# Editing a minibinder against a bacterial putative pre-16S rRNA nuclease

The target is a putative pre-16S rRNA nuclease from bacteria.

Target sequence: MKYLGIDWGEKRIGLALADSETKLATPFKTAGSVEEVARIVASERIDLVVLGKPISITNYQLPITNEKYNKFIVDLKSKIKARLEMVDERLSSQAADALVGHKKIKSSRDEIAAMIILQSYLDARNL

Starting binder: ESEDERFDREFEEQFPPEVKKEMAKLLGLKSEKKIKEYFKRLRKSMKRQGYGREYMERLRGYFIN

Here is the predicted structure of the unmutated complex.
Amino acid sequence: MKYLGIDWGEKRIGLALADSETKLATPFKTAGSVEEVARIVASERIDLVVLGKPISITNYQLPITNEKYNKFIVDLKSKIKARLEMVDERLSSQAADALVGHKKIKSSRDEIAAMIILQSYLDARNL
Amino acid sequence: ESEDERFDREFEEQFPPEVKKEMAKLLGLKSEKKIKEYFKRLRKSMKRQGYGREYMERLRGYFIN
């Protein structure tokens, strides 16, 4: 079974991969569109997509962002056969911020956040 | 040299002890046992996914400049 973790953003979508044998999430790449994510789901033969729910969406602080996030979900579901699960990334965002604070390269934050989202999902479910 | 031997050599070149220690700090791995287990799982994951040196360099780059 293969997993894709997603840290969604309007312009940058962080991606991470894991498999059921190792259950180890690793950063993968940053995508720019739902179409690119859908191609990756197909080419990497992903069975389950784990999508983080941004803190701003969880708190409904940015209605336009909430609409774009929901559109992303609808569009992605229409383009993939893999299952899609959403998770609260509140704790994952805290862990990502702590990790990025130790790292000097900011451009890798999206993939690291996706890795933490996916790893937290796998650890919580003993997968 | 077999493909497995080439992979293992390249893995050790990209993740020498100093790189492993730095990555372990950033990942919050606090014991030698946990560090060893992490890199054992990482090696297995990369082999299963068919990832080679280019991926190793990119992965290292997330943690080490």

All structures and binding outcomes here are computational predictions, and none has been measured.

## The main contacts of helices 3 and 4

Step 1 makes L27K and Y62W in the binder, and the variant ranks far below the starting design for predicted binding. In helix 4, Y62 nestles among target P27, S108, E111 and I112, while its backbone hydrogen-bonds to target K103. L27, in helix 2, grazes target L99 and M115. The variant cannot be placed reliably on the target. A bulkier ring or a charge near nonpolar residues could be responsible, and neither edit is kept.

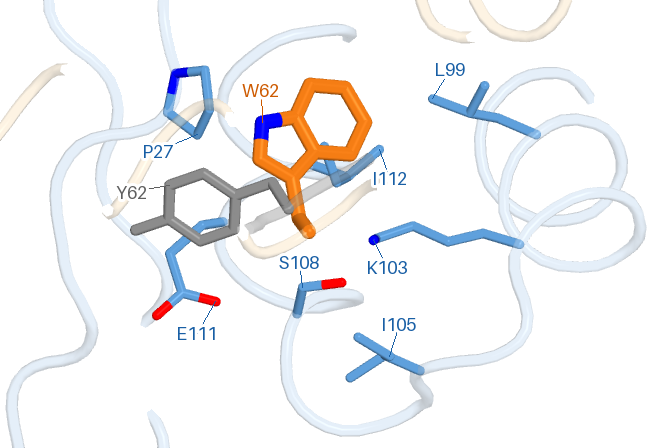
Y62W, overlaid on the earlier pose, near target P27, S108, E111 and I112, with the old side chain gray, the new one orange and target residues blue. Here and below, any dashes link polar atoms that lie close in one sampled model; some don't hold up in repeat predictions, and the text doesn't count them.

In step 2, the predicted effect of R41Y and Y51F is a large reduction in binding. Binder R41, in helix 3, hydrogen-bonds to the backbone of target T22 and K23 and lies against L24. The binder's loop residue Y51 rests on target F28. No dependable arrangement emerges, perhaps because a rigid tyrosine cannot reproduce arginine's hydrogen bonds. Both edits are dropped.

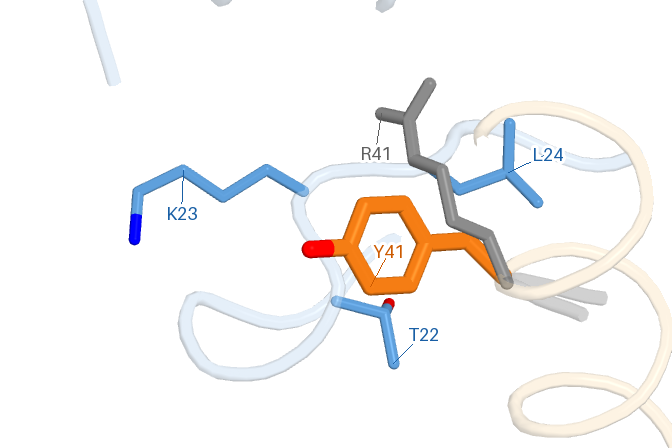
R41Y beside target T22, K23 and L24.

Step 3 introduces K44L and Y55K, and this variant is expected to bind about as tightly as the best design so far. Binder L44 still touches target T22 but gives up the salt bridge to E21, and binder K55 loses tyrosine's hydrogen bonds to target T26 and the P27 backbone. Shifts in helix 4 may compensate: L59 moves from target P27 to T26, and F63 picks up target P27 and M115. The starting design stays.

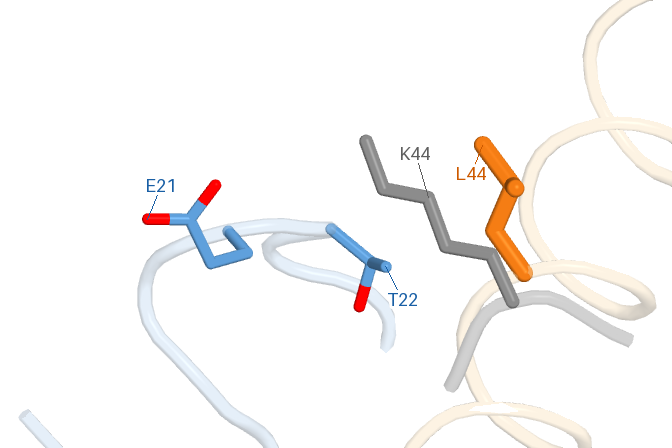
K44L beside target E21 and T22.

## Helix 2, helix 4 and the C-terminal tail

In step 4, G61S and I64V make modelled binding little different. Both original residues only skim target K103. Afterwards, binder S61 brushes target I105 and V64 has no lasting contact, suggesting that these peripheral positions tolerate modest changes. Neither edit is carried forward.

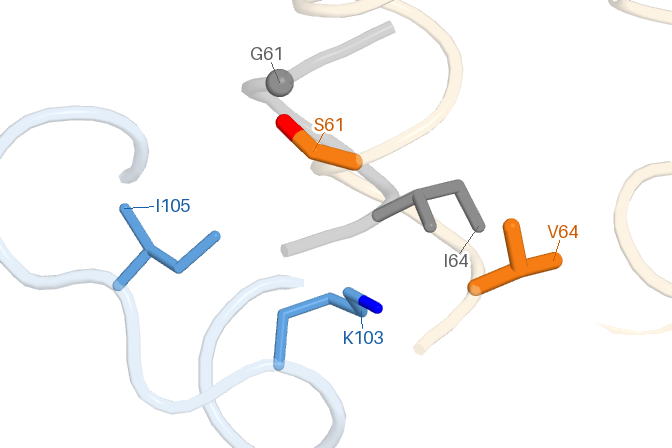
G61S and I64V near target K103 and I105.

Step 5 combines L26F, Y55M, I64E and N65F, which the model suggests leave affinity far lower than before. Originally, binder L26 grazes target L99 and H102, I64 grazes target K103, and N65 has no regular partner. Methionine lacks the hydroxyl of Y55, but step 3 lost that group at no net cost. With the variant's placement uncertain, the contacts do not single out a cause, and the set is discarded.

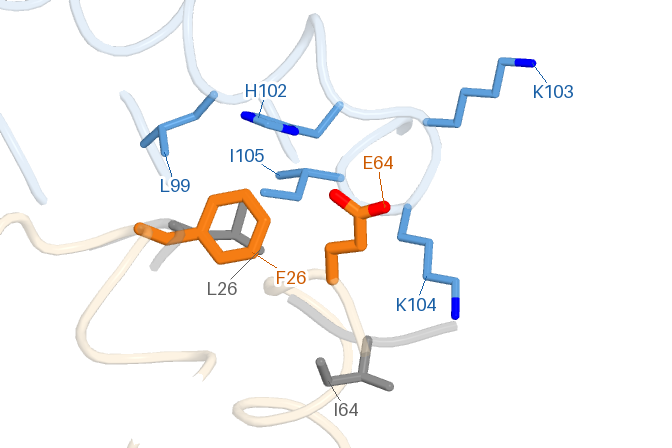
L26F and I64E near target L99, H102, K103 and I105.

In step 6, the binder carrying L27V, Q49H, R58D and Y62S is predicted to greatly underperform the best design so far. Binder L27 and Q49 make only light contacts, whereas R58 hydrogen-bonds to the backbone of target F28. Serine removes the ring at position 62, and aspartate puts a negative charge on a helix facing target E111. Either might explain why no convincing complex forms. The starting design remains.

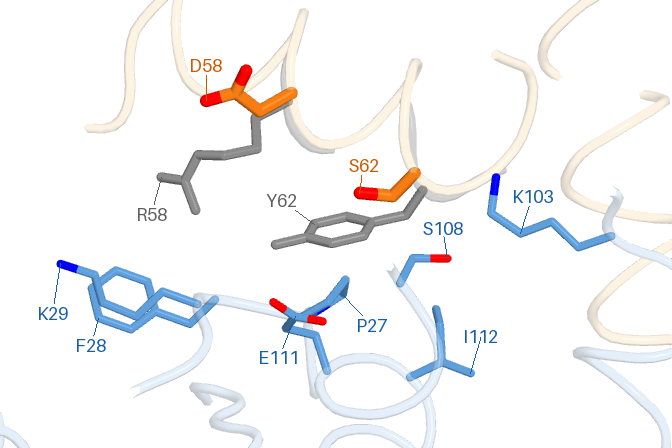
Y62S and R58D, overlaid on the earlier pose, near target P27, F28, E111 and I112.

Step 7 tries L27Q and Y62H, which rank below the best design so far for computed binding and are set aside. Histidine is smaller and more polar than tyrosine, so it may cover target P27 and I112 less well, although the new contacts are uncertain. Each Y62 edit has come with an L27 edit, so their effects cannot be separated.

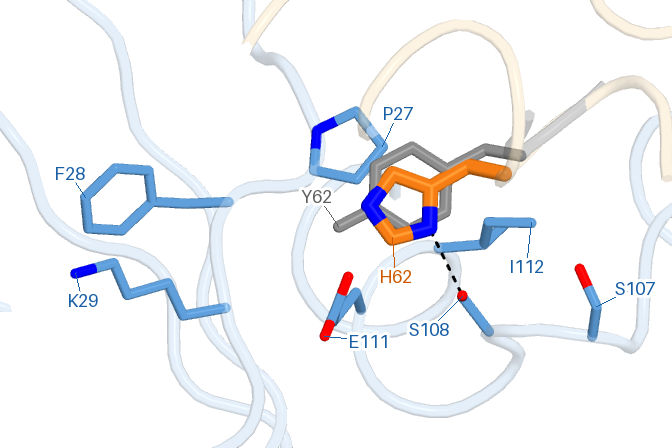
Y62H among target P27, F28, S108, E111 and I112.

## The position 51 loop and the surrounding helices

In step 8, the computed effect of L42A and Y51D on binding is a large reduction. Binder L42 normally joins Y38 and R41 around target L24, and Y51 meets target F28. Shortening one side chain and charging the other plausibly weakens both nonpolar patches. The variant has no trustworthy placement and is not kept.

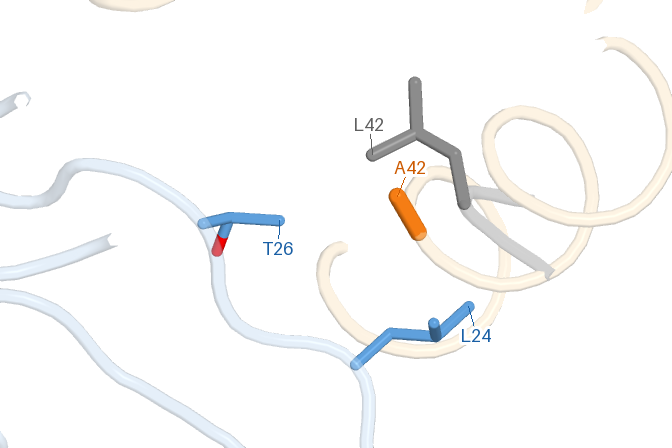
L42A near target L24 and T26.

Step 9 makes Q49Y and Y55M, giving a variant expected to bind less tightly than the best design so far. Binder Q49, at the end of helix 3, lightly touches target strand residues K2, L17 and D19. A ring could offer them more surface, but the complex is too uncertain to show this, and losing the Y55 hydrogen bonds may mask any benefit. Both edits are dropped.

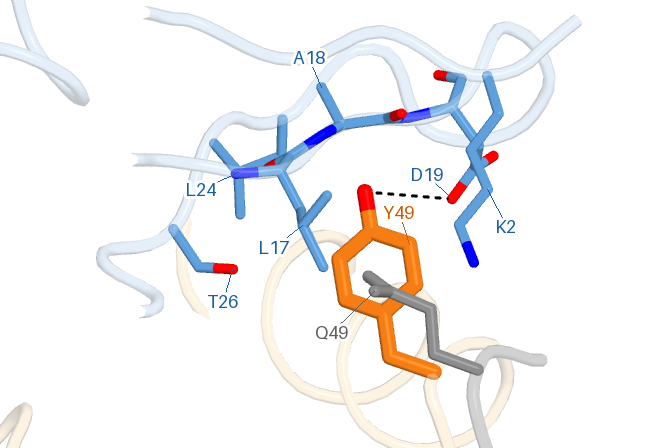
Q49Y facing target K2, L17, A18 and D19.

In step 10, L26K and Y51L make predicted binding weaker, so the starting design stays. Lysine brings a charge near target L99 and H102, while leucine replaces the ring that meets target F28. The variant's contacts cannot be read with confidence, leaving it unclear which edit matters.

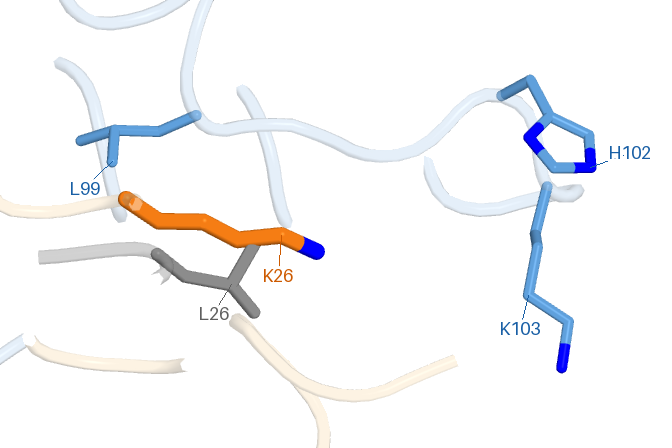
L26K near target L99, H102 and K103.

For step 11, the model suggests that L26I and L27I leave affinity lower than before. These helix 2 leucines only brush target L99, H102 and M115, so their contacts hardly explain the loss of a well-defined complex. Isoleucine branches close to the backbone and may disturb the binder's own helix. Neither edit is retained.

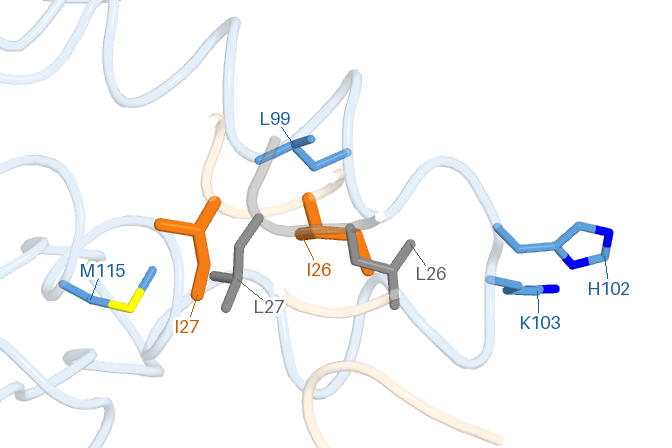
L26I and L27I near target L99, H102 and M115.

Step 12 gives the binder L26K, I35V, Y51L and G61N, and it falls far short of the best design so far in predicted binding. This extends step 10 with edits at I35, which has no consistent target contact, and G61, which skims target K103. Strain within the binder is one possible cause, but there is no reliable complex to inspect. The set is discarded.

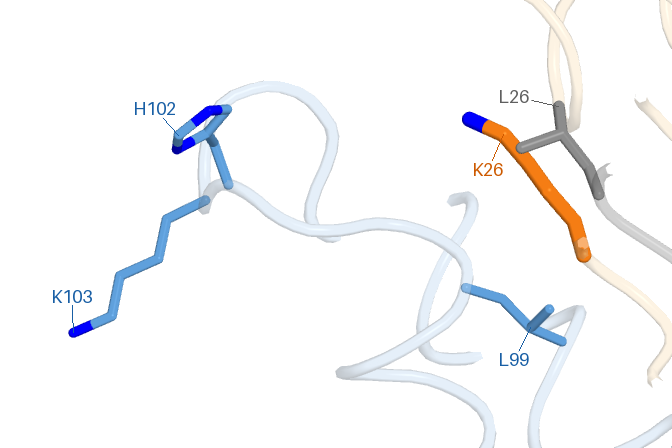
L26K with target L99, H102 and K103.

## Around the end of helix 3

Step 13 pairs R48L with Q49F, and the variant ranks above the best design so far for predicted binding. Binder L48 loses arginine's salt bridge to target D19 but still touches E21. Where glutamine made glancing contact, binder F49 settles against target K2, L17, A18 and D19. This broader packing may outweigh the lost charge pair, though neither edit is tested alone. Both are carried forward.

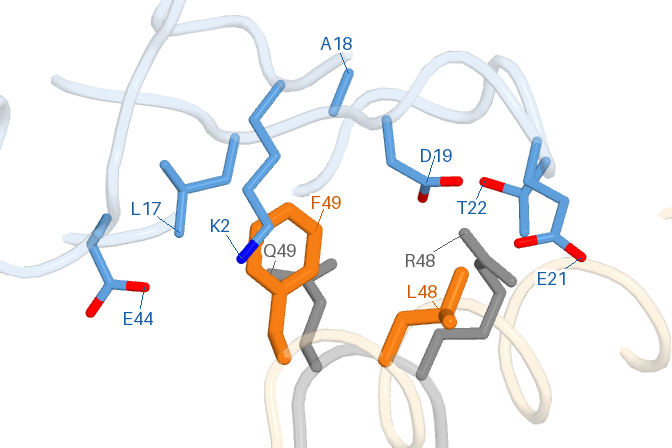
Q49F and R48L beside target K2, L17, A18, D19 and E21.

In step 14, the predicted effect of Q14L and Y51L, judged against that new design, is an improvement in binding. Position 14, in helix 1, has no lasting target contact before or after. Binder L51 only brushes target L17 and F28, while L48 gains contact with target D19. These changes do not clearly explain the gain. Y51L also appears in steps 10 and 12, so its accompanying residues seem to matter. Both edits are kept.

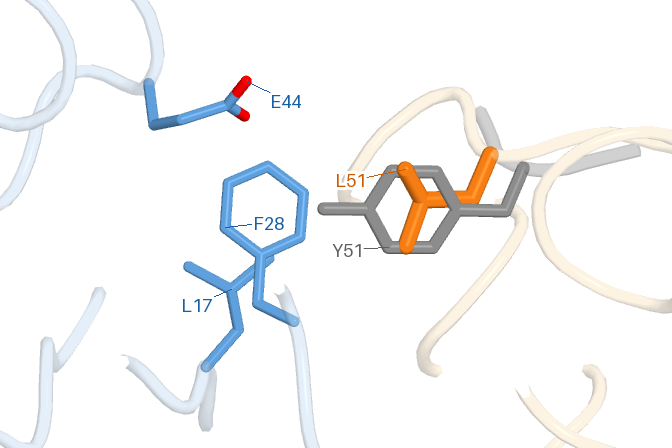
Y51L near target L17, F28 and E44.

Step 15 adds K20R, L26H, L48N and L59M, and the variant is expected to bind more tightly than the best design so far. Binder N48 turns simple contact with target D19 and E21 into hydrogen bonds, as suits an amide facing acidic residues. M59 keeps the contact with target P27, H26 grazes target L99, and R20 has no regular partner. Binder R58 also gains a salt bridge to target E111. The new polar contacts plausibly help, but the credit belongs to the whole set, which is carried forward.

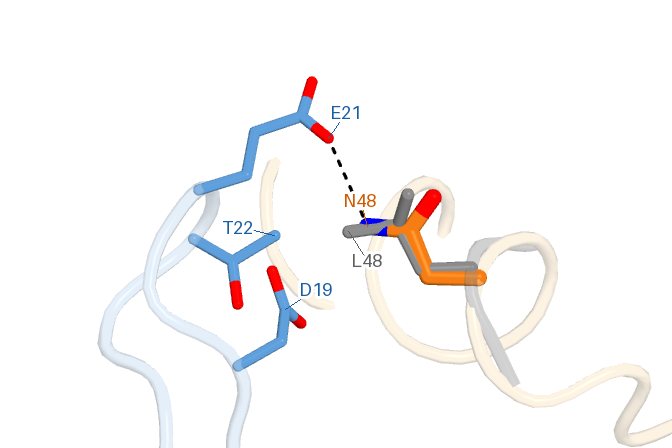
L48N beside target D19, E21 and T22.

In step 16, K44I and S45V make modelled binding weaker. Binder I44 still touches target E21 and T22 but cannot form lysine's salt bridge, and V45 trades serine's close fit against target T22 for scattered light contacts. Elsewhere, binder F49 exchanges target D19 for E44, while binder R58 and Y62 lose their polar bonds to target E111. The branched side chains may shift how the binder sits, and neither is kept.

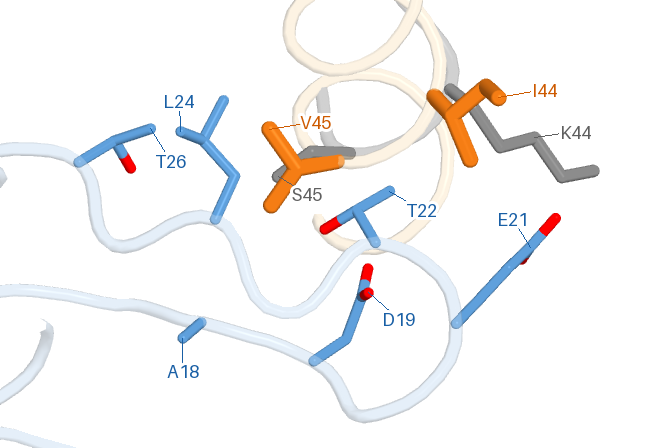
S45V and K44I near target D19, E21, T22 and L24.

## The interface as a whole

The best design overall comes from step 15. It carries Q14L, K20R, L26H, R48N, Q49F, Y51L and L59M, ranks far above the start for predicted binding, and has a confidently modelled interface.

Final binder: ESEDERFDREFEELFPPEVRKEMAKHLGLKSEKKIKEYFKRLRKSMKNFGLGREYMERMRGYFIN

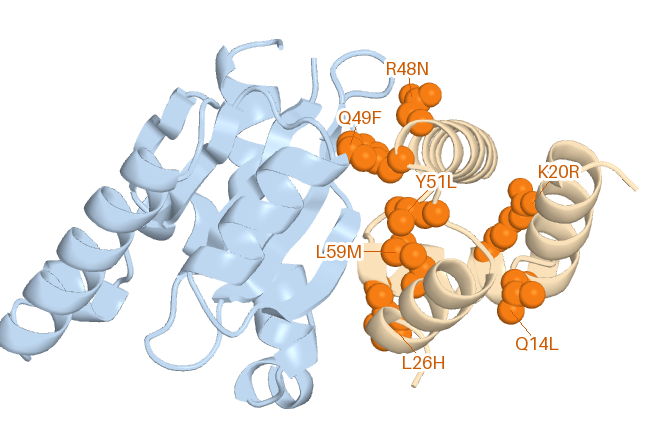
The final complex, with the target pale blue, the binder pale orange and side chains that differ from the start as orange spheres.

Along binder helix 3, the predictions favor aromatic Y38 and nonpolar L42 around target L24, with R41 reaching the backbone of target T22 and K23. They also favor a positive K44 beside target E21, a small S45 against target T22, and a hydrogen-bonding N48 at target D19 and E21. Aromatic F49 covers the target strands around L17, and nonpolar L51 meets target F28.

Along helix 4, the favored design uses Y55, M59, Y62 and F63 to present aromatic and nonpolar surface to target P27 and I112. Binder R58 and Y62 both make polar bonds to target E111, and R58 also holds the target F28 backbone. Y55 adds hydrogen bonds to target T26 and P27, though it appears replaceable in one setting.

Because the edits come in groups, the cautions are tentative. The predictions argue against replacing binder R41 or Y62, shrinking L42, placing aspartate at 51 or 58, putting branched nonpolar residues at both 44 and 45, and disturbing L27, however light its contact with the target looks.